# Substitutions in a minibinder against toxin RelG

The target is toxin RelG: MKVYQVALERNAQKTLKKMDPQQARIIMAWIKKNLVGTDDPRRHGKGLVANHSGEWRYRIGDYRLIADIQDETITILILEIGHRRDIYK

The starting binder is: QEENYYKALYMENGRLIIERERTNASESELEKGERAFELSLSIFLASDDDDDDDELEEALRKAFKYPLSKQ

In silico complex, binder last:
Amino acid sequence: MKVYQVALERNAQKTLKKMDPQQARIIMAWIKKNLVGTDDPRRHGKGLVANHSGEWRYRIGDYRLIADIQDETITILILEIGHRRDIYK
Amino acid sequence: QEENYYKALYMENGRLIIERERTNASESELEKGERAFELSLSIFLASDDDDDDDELEEALRKAFKYPLSKQ
Repeated sequence: MKVYQVALERNAQKTLKKMDPQQARIIMAWIKKNLVGTDDPRRHGKGLVANHSGEWRYRIGDYRLIADIQDETITILILEIGHRRDIYK
Repeated sequence: QEENYYKALYMENGRLIIERERTNASESELEKGERAFELSLSIFLASDDDDDDDELEEALRKAFKYPLSKQ
């Protein structure tokens, strides 16, 4: 019965506070609906190859979440939130 | 079965934690959790960008002092 909690690092927190409040609410609602309490944190999104440290990318409309999925602590740690226009591929 | 399900966001070591719901939560408990989420999110979004965690935690604690089942 492993269910993940979600935590946001300061960079993600700062981004939420700077964006339009309605967009921030949409992002946070998506996180709560789809990630908080999940038993499969990789059901959504896609793995990032660059670092192999468990980094994962979620997509919410035009926004991307970069996460560190910490299976040891059963935690999805959101490292960054960015608009697709601001995140270069 | 109701302990502290209504606290939705809190600070821990500089990280913003989203409280998970228990798997057996009733419809009433889920509804209260959603209201707590919206309230705590509003408090979070209104806080300063470089606020210290204690100020945010205090605001959140004040908001949920009652009717949370326990502090």

All structures and outcomes here are computational predictions, untested by experiment.

## The binder's strands and first helix

Problem: How does the starting binder fare with K to H at position 7 (first strand), S to D at position 42 (first helix) and K to E at position 65 (second helix)?

Solution: The predicted effect is positive, and this variant becomes the current lead. H7 rests against target K32 and V36, whereas K7 had no steady partner. D42 turns a hydrogen bond with target R25 into a salt bridge, while position 65 remains unengaged. These gains may outweigh lost contacts with target M28, I31 and K32 elsewhere, but no substitution can be credited alone.

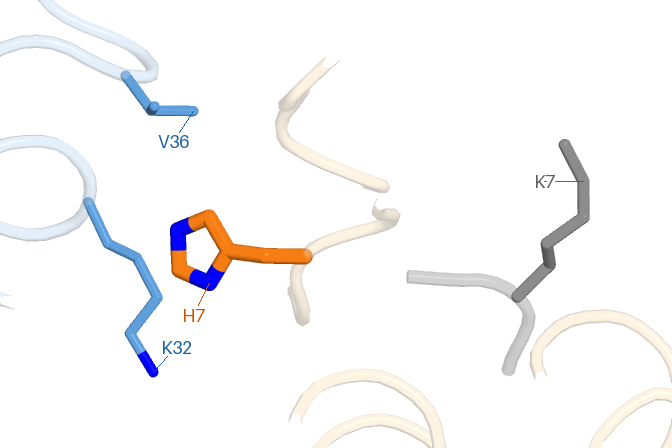
K to H at position 7 beside target K32 and V36, with the old side chain gray, the new one orange and target residues blue. In every panel, a dashed line is a polar contact in that particular model; the text follows the consensus of the predictions, so the two can differ.

Problem: What follows from I to L at position 18 and R to P at position 22 (second strand), plus S to E at position 28 (first helix)?

Solution: The set is predicted to be tolerated, leaving the lead unchanged. L18 keeps the backbone hydrogen bond to target V6 and the packing against M28 and V36, though it loses L8. A similarly sized hydrophobic residue apparently suffices. Binder positions 22 and 28 make no lasting contact either way.

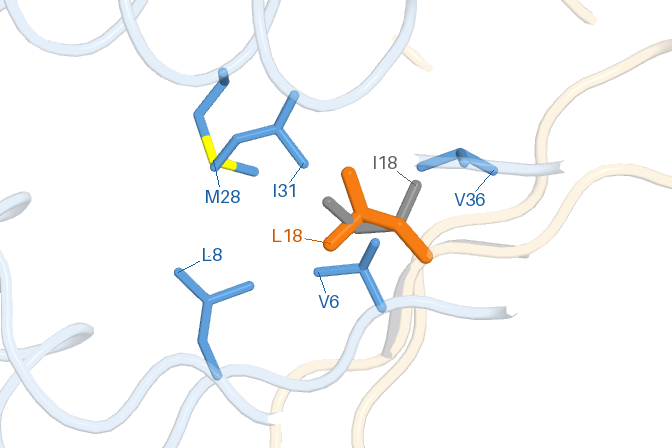
I to L at position 18, among target V6, L8, M28 and V36.

Problem: What is the effect of L to H at position 9, R to M at position 15 and R to K at position 20, all on the strands?

Solution: Predicted affinity decreases sharply. M15 still touches target A7 and L77 but loses both the packing and the salt bridge with E9. K20 adds target V36 to its G37 contact, and position 9 only grazes target M28, as before. Losing E9 altogether may contribute, though the effects cannot be separated.

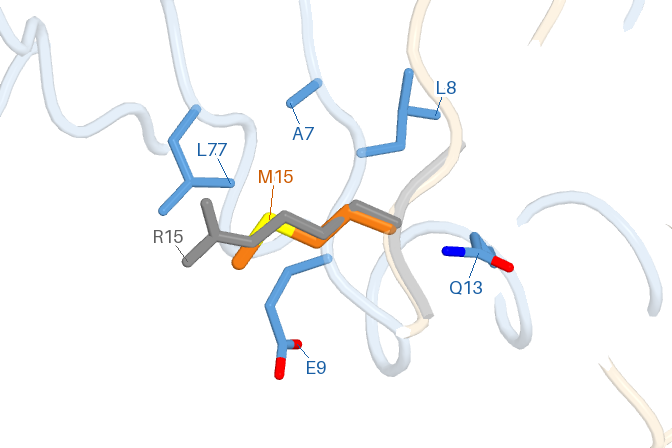
R to M at position 15, near target A7, E9 and L77.

Problem: How about Y to Q at position 10 (first strand), L to I at position 45 (first helix) and D to T at position 53 (second helix)?

Solution: This variant scores far below the current lead and cannot be placed reliably. In the lead, Y10 brushes target Q5, L45 nestles against target L16, A24 and R25, and D53 pairs with target R10. Threonine gives up the charge, and beta-branched isoleucine may fit the helix less well.

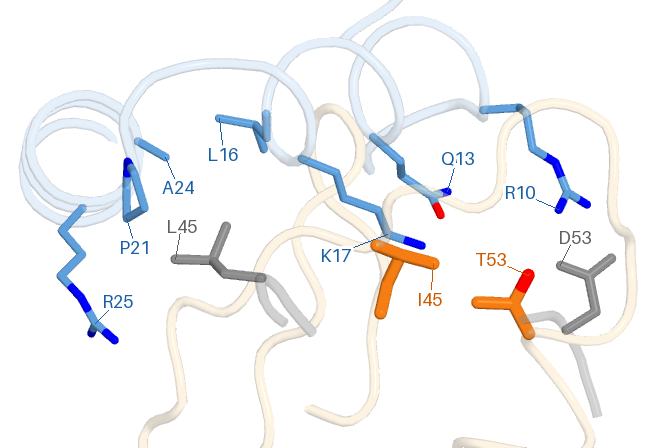
L to I at position 45 and D to T at position 53, overlaid on the lead's pose near target R10, L16, A24 and R25.

Problem: What happens with R to F at position 15 on the second strand, plus D to E at position 42 and F to W at position 44 on the first helix?

Solution: The predicted effect is neutral, so the lead stands. F15 covers target A7, E9 and L77 without the salt bridge, suggesting that packing can serve here. E42 still pairs with target R25, and W44 keeps an aromatic ring against target Q13, L16 and K17. Binder I18 and L45 lose some packing.

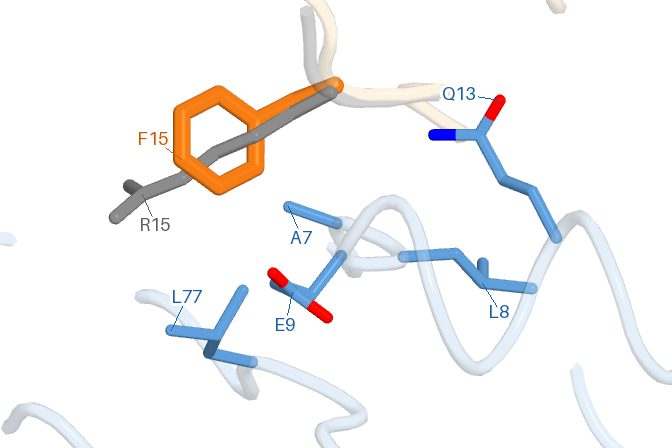
R to F at position 15, near target A7, E9 and L77.

## The periphery and the target's G37 loop

Problem: Does L to F at position 68, in the second helix, matter?

Solution: It is predicted to be advantageous and is carried into the current lead. Neither side chain steadily touches RelG, so direct contacts do not explain the gain. Binder R20 acquires a hydrogen bond to the backbone of target G37, possibly an indirect effect.

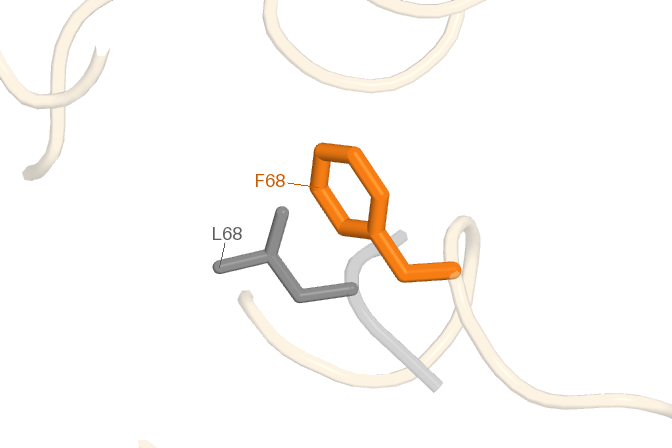
L to F at position 68, with no target residue close enough to draw.

Problem: What does E to M at position 34, in the first helix, do?

Solution: Predicted affinity is about unchanged, and the lead is kept. Neither residue engages the target consistently. Contacts between binder L16 and target L8, and between binder D49 and target K17, disappear without evident cost.

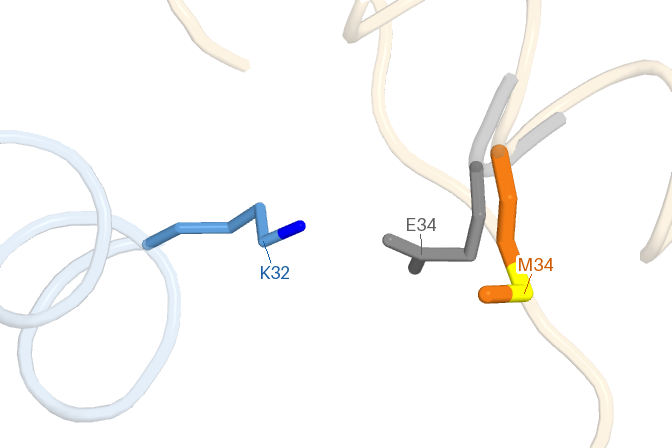
E to M at position 34, near target K32.

Problem: How does R to P at position 20, on the second strand, fare?

Solution: The predicted effect is negative. P20 lies against target V36 and G37 but lacks arginine's hydrogen bond to the G37 backbone. Proline cannot donate hydrogen bonds and suits strands poorly, and either property could explain the decline.

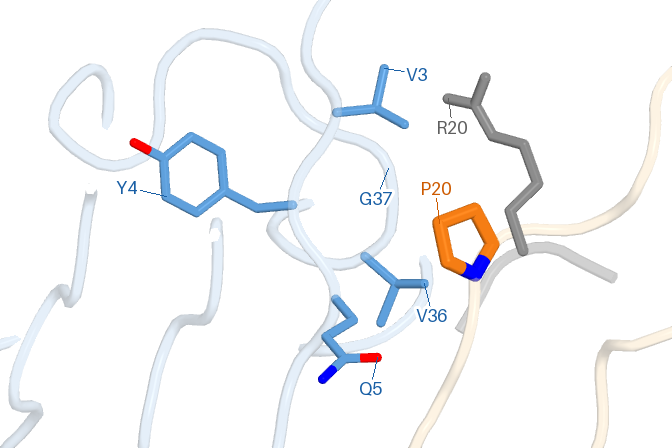
R to P at position 20, near target V36 and G37.

Problem: What if R to P at position 20 comes with L replacing R on the same strand (R to L at position 15) and F to Y at position 64 in the second helix?

Solution: The variant underperforms the current lead in silico. P20 again lacks the bond to target G37. L15 touches target A7 and E9 but gives up L77 and the salt bridge, while position 64 stays unengaged. Since proline alone is unfavorable, the other substitutions need not be responsible.

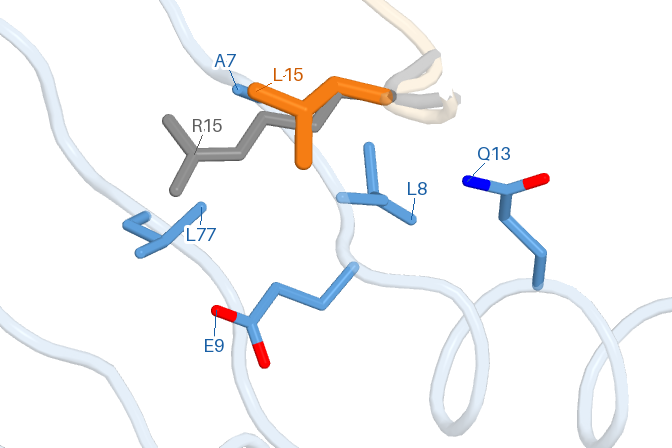
R to L at position 15, near target A7, E9 and L77.

## The helical face and the paired strand

Problem: What comes of L to T at position 41, in the first helix?

Solution: It is predicted to be severely damaging, leaving no dependable bound arrangement. L41 presses against target M28 in the lead. Threonine is smaller, more polar and less suited to helices, so it probably cannot sustain this hydrophobic contact.

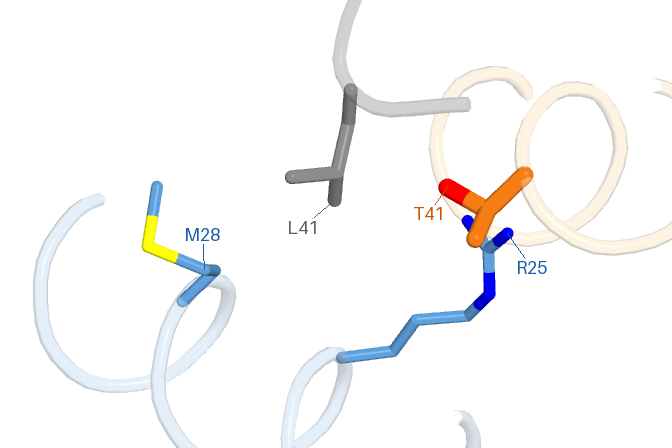
L to T at position 41, overlaid on the lead's pose near target R25 and M28.

Problem: How do R to G at position 15 and L to P at position 16 (second strand) combine with L to G at position 41?

Solution: Predicted affinity decreases steeply, and the binder's placement becomes uncertain. The glycines remove side chains that meet target A7, E9, L77 and M28. Proline lacks an amide hydrogen, which may break the backbone pairing of binder L16 with target L8. Any of these could contribute.

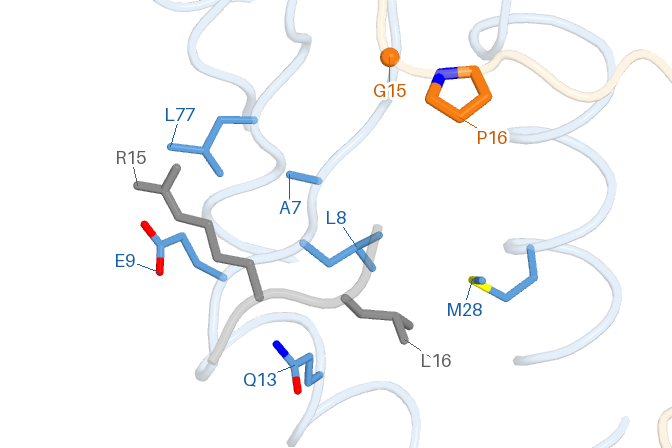
L to P at position 16 and R to G at position 15, overlaid on the lead's pose near target A7, L8 and E9.

Problem: What results from H to F at position 7 and I to W at position 18 on the strands, with F to Q at position 44 on the first helix?

Solution: The predicted effect is strongly negative, with no trustworthy pose. In the lead, H7 meets target K32 and V36, I18 meets target M28 and V36, and F44 meets target Q13, L16 and K17. Larger rings may crowd the area around V36, while glutamine removes an aromatic surface.

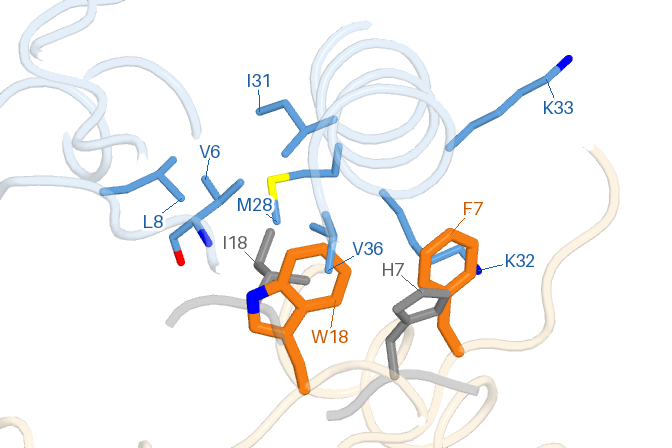
I to W at position 18 and H to F at position 7, overlaid on the lead's pose near target M28, K32 and V36.

Problem: What about R to E at position 15 and L to F at position 16 (second strand), with E to D at position 34 (first helix)?

Solution: This variant scores below the current lead. E15 retains only target A7, plausibly because target E9 repels it. F16 preserves the backbone bond to target L8 and the packing with L8 and Q13. D34 skims target K32, and binder I18 gains packing with target V6, apparently without compensating.

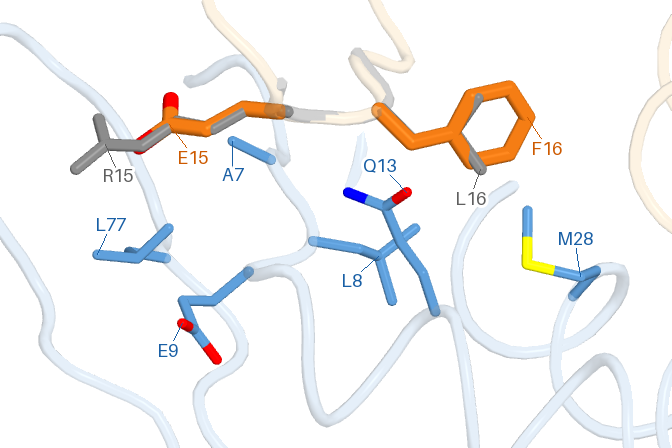
L to F at position 16 and R to E at position 15, near target L8, E9 and Q13.

Problem: How does F to H at position 44, in the first helix, perform alone?

Solution: It underperforms the lead in silico by a wide margin, and no reliable complex emerges. F44 lies across target Q13, L16 and K17, as tryptophan does in the earlier tolerated variant. Histidine is smaller and more polar, suggesting that this patch needs a broad hydrophobic ring.

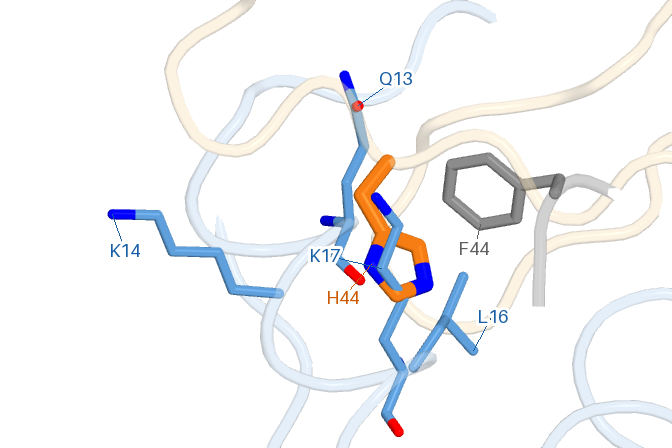
F to H at position 44, overlaid on the lead's pose near target Q13, L16 and K17.

Problem: What follows from L to W at position 16 and I to S at position 17 (second strand), plus S to D at position 47 (loop)?

Solution: The combination is predicted to be highly damaging, and its contacts cannot be assigned confidently. Tryptophan may be too bulky beside target L8 and Q13, and serine offers target A7 less hydrophobic surface than I17 does. The lead's hydrogen bond from S47 to target K17 may also change.

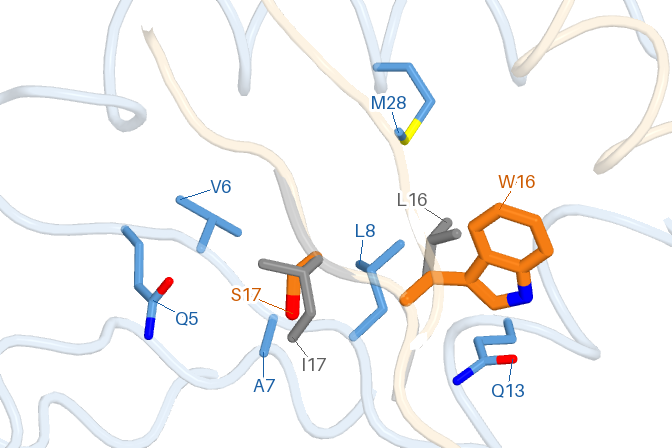
L to W at position 16 and I to S at position 17, near target A7, L8 and Q13.

Problem: How does the binder respond to R to V at position 20 (second strand), L to Y at position 45 (first helix) and D to G at position 49 (loop)?

Solution: Predicted affinity decreases. V20 loses the hydrogen bond to target G37, and G49 loses the salt bridge to target K17. Y45 gains a hydrogen bond to the backbone of target A24 but no longer packs with L16 or R25. The new bond seemingly cannot offset these losses.

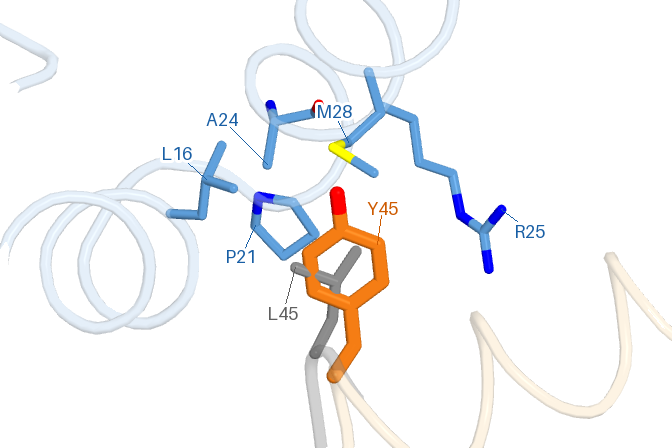
L to Y at position 45, near target L16, A24 and R25.

## The whole interface

The best design carries K to H at position 7, S to D at position 42, K to E at position 65 and L to F at position 68. It scores far above the start, with a confidently predicted interface.

Its sequence is: QEENYYHALYMENGRLIIERERTNASESELEKGERAFELSLDIFLASDDDDDDDELEEALRKAFEYPFSKQ

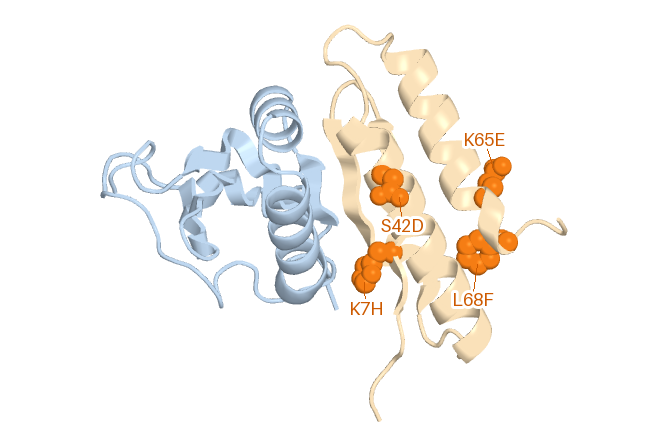
The final complex, with the target pale blue, the binder pale orange and side chains that differ from the start as orange spheres.

The predictions favor a binder strand whose backbone pairs with target L8 and V6 through positions 16 and 18, both carrying medium-sized hydrophobic side chains. Alongside it, they favor a hydrophobic helical face with L41, L45 and a large aromatic residue at position 44. Single substitutions give the clearest support for L41 and F44.

Around this core, the favored binder has H7 against target K32 and V36, a residue at position 15 that spans target A7, E9 and L77, and R20 bonded to target G37. Acidic side chains complement RelG's basic ones: binder positions 38 and 42 meet R25, position 49 meets K17, and position 53 meets R10.

The predictions disfavor smaller polar residues at positions 41 and 44 and proline at position 20. Less certainly, because they appear only in combinations, they also disfavor proline at position 16, tryptophan at position 16 or 18, and an acidic residue at position 15.